Changing a nanobody against a bAvd-like protein

The target is a bAvd-like domain-containing protein from Candidatus Kaiserbacteria.

Target sequence: MRPSDGFDLPIFHSAYQLLLSVHARTGKFPKQDRYTIGERLQVLAMDFLGFIIRANAVRGDGRRELLSEASVTLDLFKVMLRLANDTKALPEKGYLDLANQSREIGRQLGGWIKST

Starting nanobody (VHH), numbered sequentially along the chain: QVQLVESGGGLVQAGGSLRLSCAASGATDSLVLMTWFRQAPGKEREFVAAVLKLLDFKTYLPSVKGRFTISRDNAKNTVYLQMSSLKPEDTAVYYCGGFTLDGGSPSGSADYWGQGTQVTVSS

This is the structural model for those sequences.
Amino acid sequence: MRPSDGFDLPIFHSAYQLLLSVHARTGKFPKQDRYTIGERLQVLAMDFLGFIIRANAVRGDGRRELLSEASVTLDLFKVMLRLANDTKALPEKGYLDLANQSREIGRQLGGWIKST
Amino acid sequence: QVQLVESGGGLVQAGGSLRLSCAASGATDSLVLMTWFRQAPGKEREFVAAVLKLLDFKTYLPSVKGRFTISRDNAKNTVYLQMSSLKPEDTAVYYCGGFTLDGGSPSGSADYWGQGTQVTVSS
């Protein structure tokens, strides 16, 4: 019998905070980048959170599959962060902040995958 | 601190529509995520849909995507589940869930659940 699996998981909190941070920083992108690179970053952060929400709601192989999709989504998000910084849409300070949050989320996700 | 009350359930023929409502009261400003789950007799509870307050982001159980729509009315502190093209396999008790990051829990998060509303789809 598993303990309660409500939305008090640390990874849910971290993913929500990442989304808040992405929303705030992409709002400061140059206009040409907001609805391209910025929108893509927002979509990836939202998709990641969606996979976490769904993974919390299922067990077994279904959960493993959803967590794997979350991992791929997080990897794509990190690539897009680098692109946003390389193209000057995202300043270095914002890049480091989001990258650090993503790295921590990756550690939490790895732990969840290992225990599933 | 947060109370959730579902309504709108009932009996409907296959192919029909229903709209479920979930009225939230109490410390509702801290609700960051609202969900619908369902449970048929003898089966495990199943995720149906969720909506985040931020960006109105929505996600759905694949089998209901395209048929069900979750939405929020922030002025009324109410979340809806518009169900269309209903099938007998949609028959279940539908539960509304709400989640906060600072709803009075020492951990800074908490979850709340309603009592459920019955949806029955006849063939």

All structures and binding outcomes here are computed predictions, not laboratory measurements.

What does L54P, in the nanobody's CDR2 loop, do? Result: the variant ranks far worse than the start, which remains the working design. The leucine rests against target L19, L20 and H23, while the proline variant has no reliable placement. Proline shortens the nonpolar reach and restricts the backbone, and either could matter.

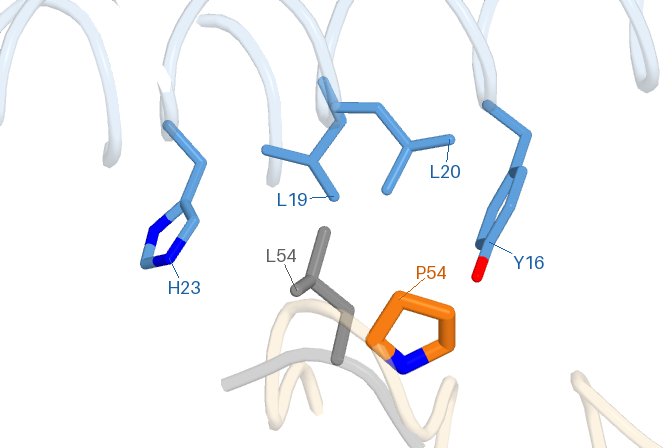
L54P overlaid on the earlier pose near target Y16, L19, L20 and H23, with the old side chain gray, the new one orange and target residues blue. Throughout, dashed lines are the polar contacts of just the one model drawn; only those that persist from model to model count as bonds in the text.

What about L52T/L55G, also in CDR2? Result: the modelled interface deteriorates. Binder L52 ordinarily meets target Y16 and L49, and binder L55 meets target H23 and M46. The variant cannot be placed with confidence. Lost hydrophobic surface is a plausible cause, though the two changes cannot be separated.

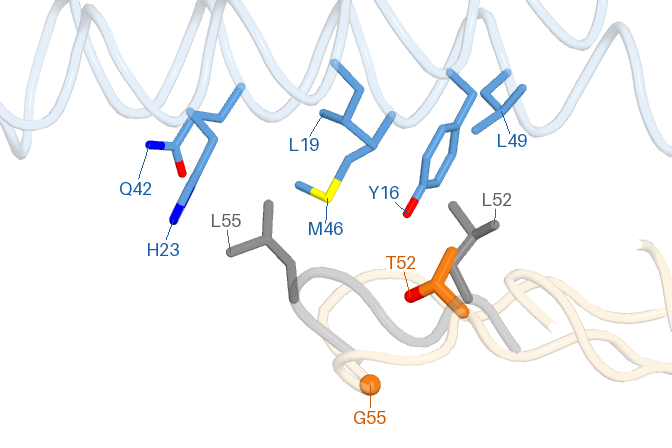
L52T/L55G overlaid on the earlier pose near target Y16, L19, H23, M46 and L49.

How does V32Q/L101H, spanning CDR1 and CDR3, fare? Result: it scores far below the working design. Both original residues touch target Y16, and the leucine also reaches target F12 and H13. No dependable pose emerges, perhaps because this largely aromatic patch suits nonpolar partners better than polar ones.

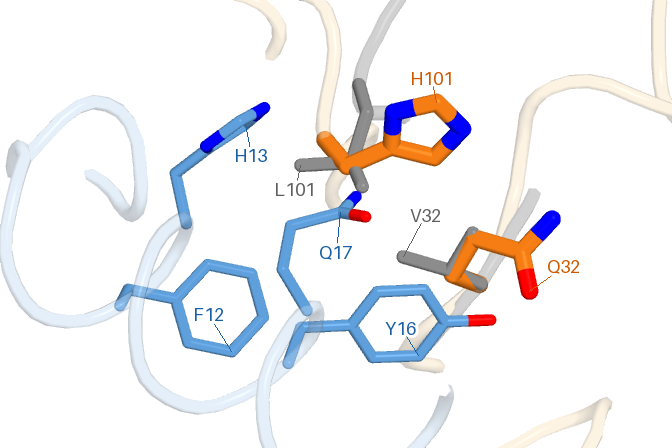
V32Q/L101H overlaid on the earlier pose near target F12, H13, Y16 and Q17.

What happens with L54P/L55G in CDR2? Result: the pair ranks worse. It removes two leucines that together cover target L19, L20, H23 and M46, and leaves the pose uncertain. The setback is smaller than with L54P alone, which the contacts do not explain.

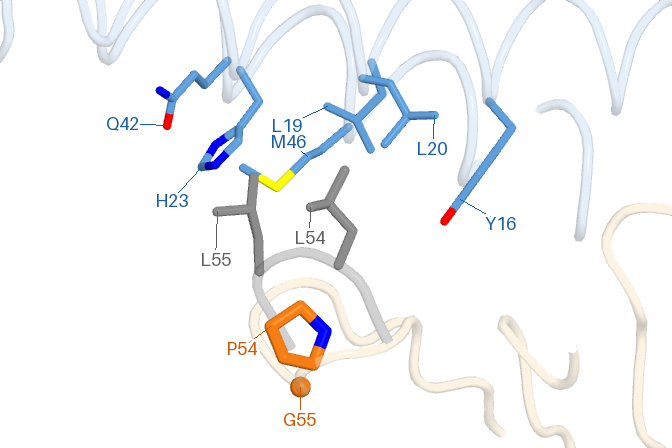
L54P/L55G overlaid on the earlier pose near target L19, L20, H23 and M46.

How does L52W, a tryptophan in CDR2, compare? Result: it is expected to hurt considerably. The leucine fits against target Y16 and L49, whereas the variant finds no convincing pose. Tryptophan is also hydrophobic, but its rigid double ring may not fit the space.

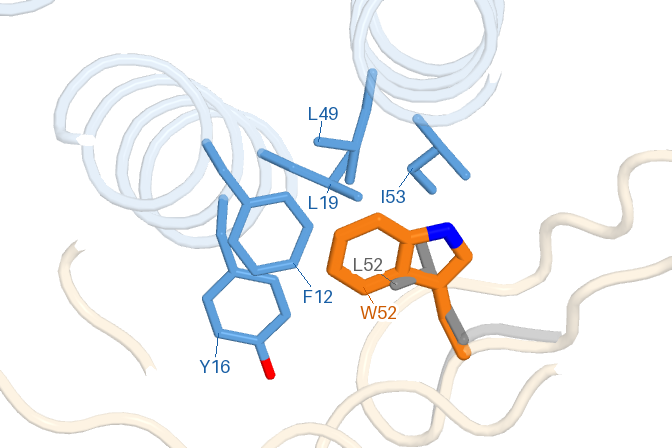
L52W overlaid on the earlier pose near target F12, Y16, L19, L49 and I53.

And L52Y at the same position? Result: this variant ranks far worse too. No trustworthy arrangement replaces the leucine's contacts with target Y16 and L49. Tyrosine is smaller than tryptophan, but a flat ring may still be a poor substitute for a branched side chain.

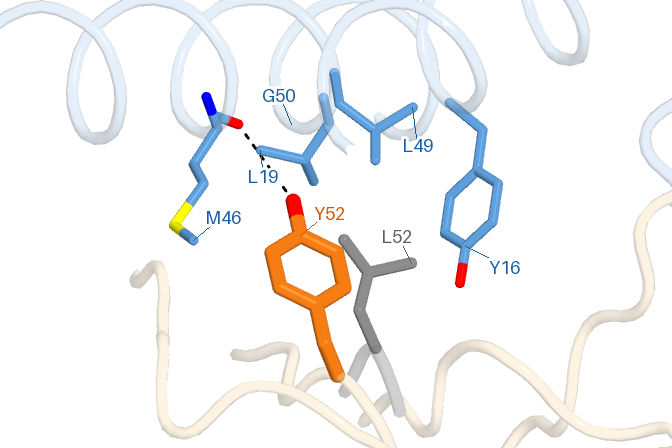
L52Y with target Y16, L19, M46, L49 and G50.

What does S107G do in CDR3? Result: the modelled interface improves, and this becomes the working design. Neither residue holds a steady target contact, but the nanobody shifts. Binder F57 gains target I53, binder L33 and F99 leave target F7, and binder S109 leaves target D8. Glycine's backbone freedom may let the loop settle differently.

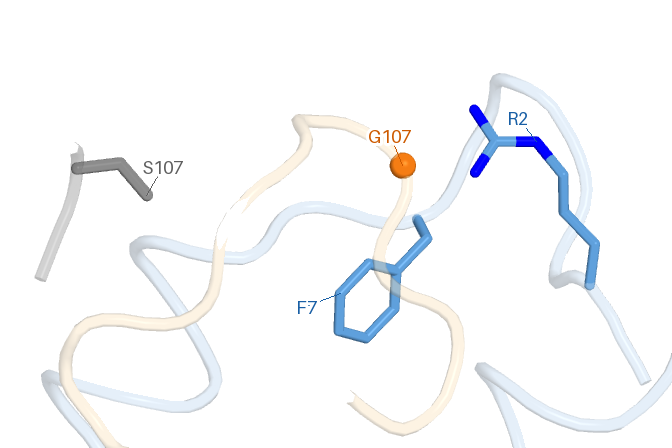
S107G near target R2 and F7, with the old binder overlaid on the new pose.

How does F99K/G104D, adding two charges to CDR3, fare? Result: it scores above the working design, and both changes are kept. Neither old residue has a steady target partner at this stage. In the shifted pose, the lysine lies against target F12 and the aspartate grazes target R2. Lysine's long hydrocarbon stem can suit an aromatic ring, though this variant alone cannot assign the credit.

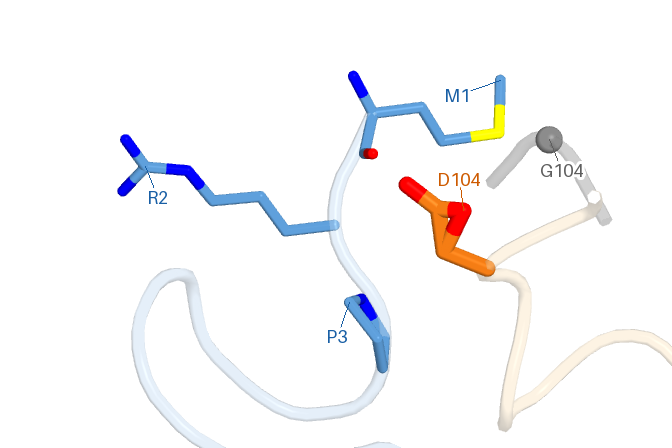
G104D near target M1, R2 and P3, with the old binder overlaid on the new pose.

Back in CDR2, what about L52F? Result: the modelled interface deteriorates sharply. The side chain keeps target L49 but trades target Y16 for I53, and as the pose moves, binder F57 loses target G50 and I53. With three aromatic replacements all ranking far worse, shape appears to matter here beyond hydrophobicity.

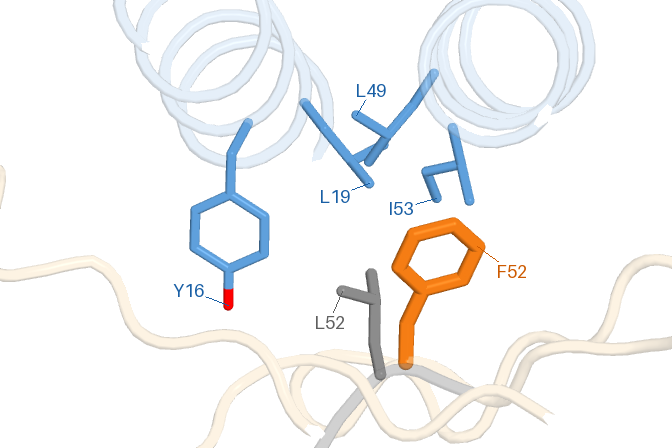
L52F with target Y16, L19, L49 and I53.

What comes of A50M/D56E in the same loop? Result: it ranks far worse. The alanine only brushes target I53, while methionine reaches target M46, L49 and I53. Glutamate loses the aspartate's faint touch on target M46. The pose shifts and binder F37 gains target A57, but binder L33, F47 and L52 lose target I53, A57 and L49 respectively. Methionine may be making its contacts at its neighbours' expense, although its effect is not isolated.

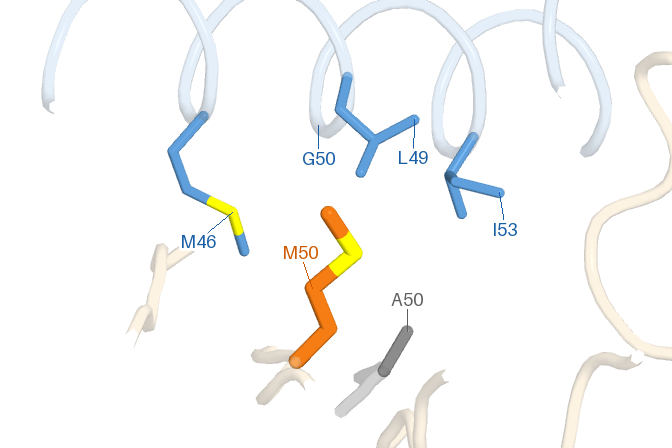
A50M with target M46, L49, G50 and I53.

What if G107S restores the CDR3 serine? Result: the ranking is essentially unchanged, and the working design keeps glycine. A glancing contact with target N56 becomes a backbone hydrogen bond without evident benefit. Glycine's earlier advantage may therefore depend on the surrounding loop, which has since changed.

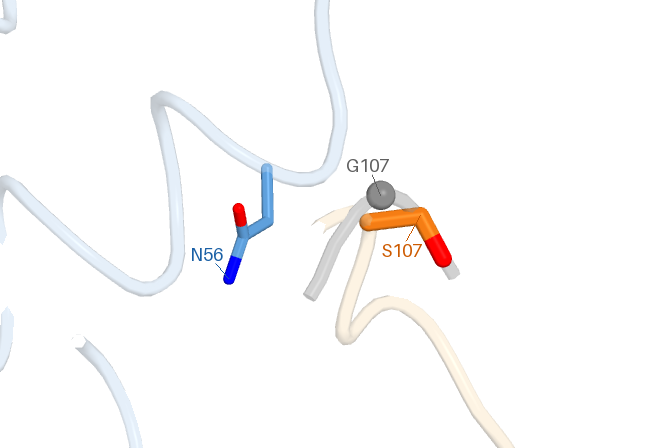
G107S with target N56.

What does G108N do next door? Result: it ranks better and joins the working design. The glycine has no steady contact, and the asparagine only skims target N56. Elsewhere, binder D104 now nestles against target P10 and F12 and hydrogen bonds to the latter's backbone. The benefit is probably indirect, with a less flexible residue favoring a loop shape that positions the aspartate.

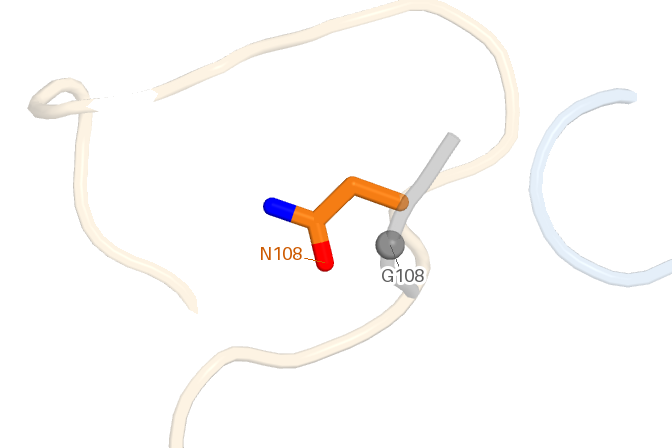
G108N, with no target residue close enough to be drawn.

How does K99F, restoring the CDR3 phenylalanine, compare? Result: it scores far below the working design. The lysine's contact with target F12 disappears, and phenylalanine finds no steady partner. The shifted pose brings binder F37 onto target A57, but binder D104 loses target P10 and F12, including that hydrogen bond. This single change shows that the lysine matters in the current loop, possibly by supporting the aspartate's placement.

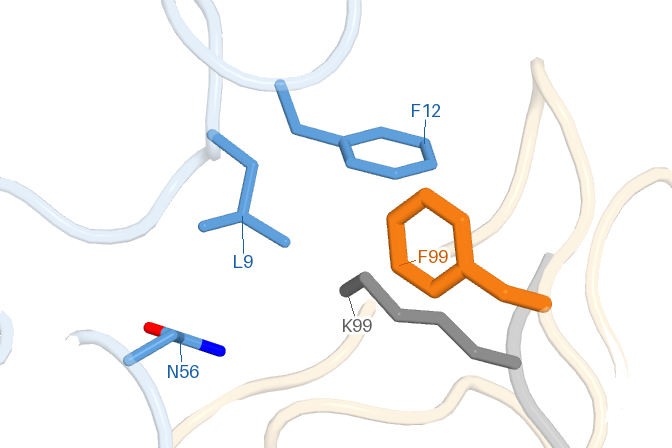
K99F with target L9, F12 and N56.

What about S105G/G107L, further along CDR3? Result: the pair is expected to hurt substantially. Binder position 105 swaps a light touch on target N56 for one on P10. Position 107 has a backbone hydrogen bond to target N56 before and after, and binder N108 adds another. However, binder D104 again loses its hold on target P10 and F12, which seems to outweigh the added bond.

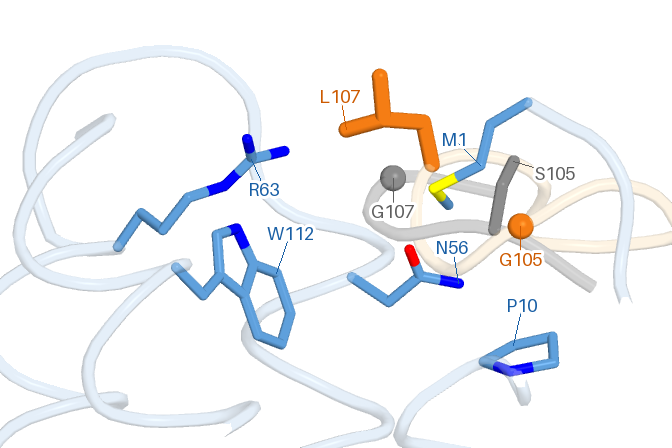
S105G/G107L with target M1, P10, N56, R63 and W112.

What happens with L33I/L101I, in CDR1 and CDR3? Result: the modelled interface deteriorates markedly. Binder position 33 keeps target F12 and I53 and adds L49, while position 101 keeps target H13 and Y16 but loses F12. Binder F37 and L52 gain contacts, but binder F47, L55 and F57 lose target A57, L19 and L49 respectively. Moving a side chain's branch point may be enough to upset the fit, though either change could be responsible.

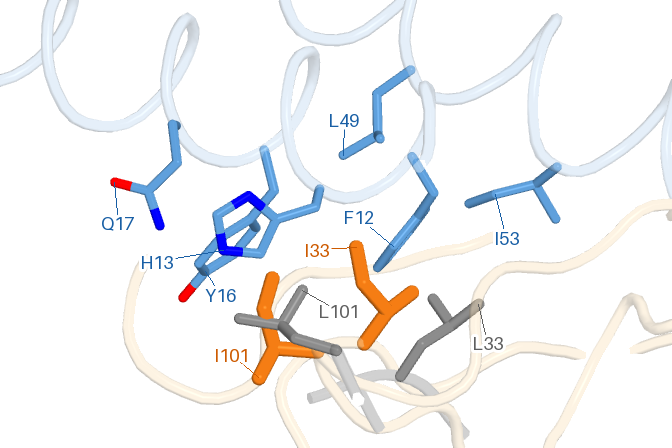
L33I/L101I with target F12, H13, Y16, Q17, L49 and I53.

How does F57I in CDR2 fare? Result: it ranks far worse. The phenylalanine spreads across target M46, L49, G50 and I53, and the isoleucine variant has no reliable pose. A glycine leaves a shallow hollow on a helix, which a broad ring probably covers better than a shorter, branched side chain.

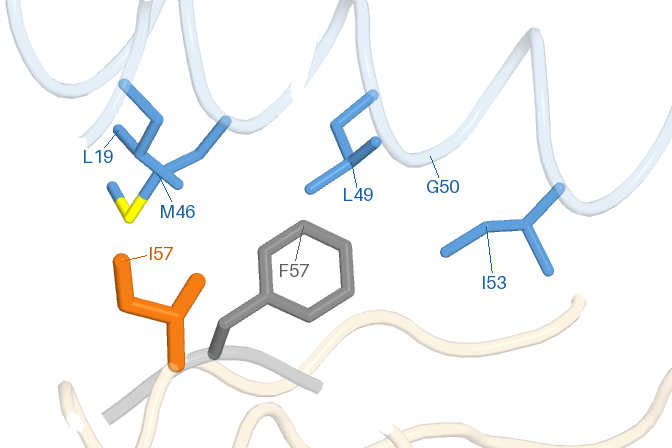
F57I with target L19, M46, L49, G50 and I53.

What does F57L/D104L, in CDR2 and CDR3, do? Result: it scores far below the working design. Of the ring's partners, binder L57 retains only target M46. Binder L104 merely grazes target P10, and its side chain cannot make the aspartate's hydrogen bonds to the backbone of target F12 and H13. Binder L52 and L54 gain contacts, while binder F47, T59 and P62 lose some. Both changes plausibly contribute.

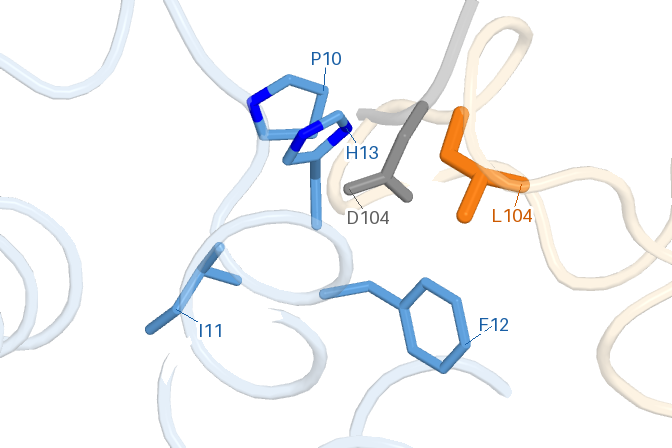
D104L with target P10, I11, F12 and H13.

The best design overall carries F99K/G104D/S107G/G108N. It ranks far better than the start, and its interface is predicted with confidence.

Final sequence: QVQLVESGGGLVQAGGSLRLSCAASGATDSLVLMTWFRQAPGKEREFVAAVLKLLDFKTYLPSVKGRFTISRDNAKNTVYLQMSSLKPEDTAVYYCGGKTLDGDSPGNSADYWGQGTQVTVSS

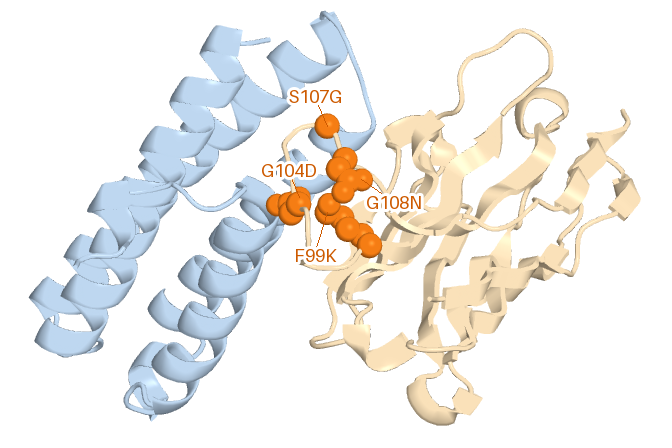
The final complex, with the target pale blue, the binder pale orange and side chains that differ from the start as orange spheres.

The predictions favor a closely fitted hydrophobic surface against this target's helices. Binder V32, L33 and L101 supply aliphatic side chains around target F12 and Y16. Binder L52 fits target Y16 and L49, and binder L55 covers target L19, L20 and H23. An aromatic ring suits binder position 57, over target G50, while framework residue F47 meets target I53, R54 and A57.

In CDR3, they favor lysine at 99 against target F12, aspartate at 104 hydrogen bonding to the backbone of target F12 and H13, and asparagine at 108, apparently as loop support. Position 107 accepts glycine or serine. They disfavor aromatics at 52, proline at 54, isoleucine at 57, and the paired changes that shrink, reshape or add polarity to the aliphatic contacts. New contacts are not expected to help when they displace binder D104 or the established hydrophobic fit.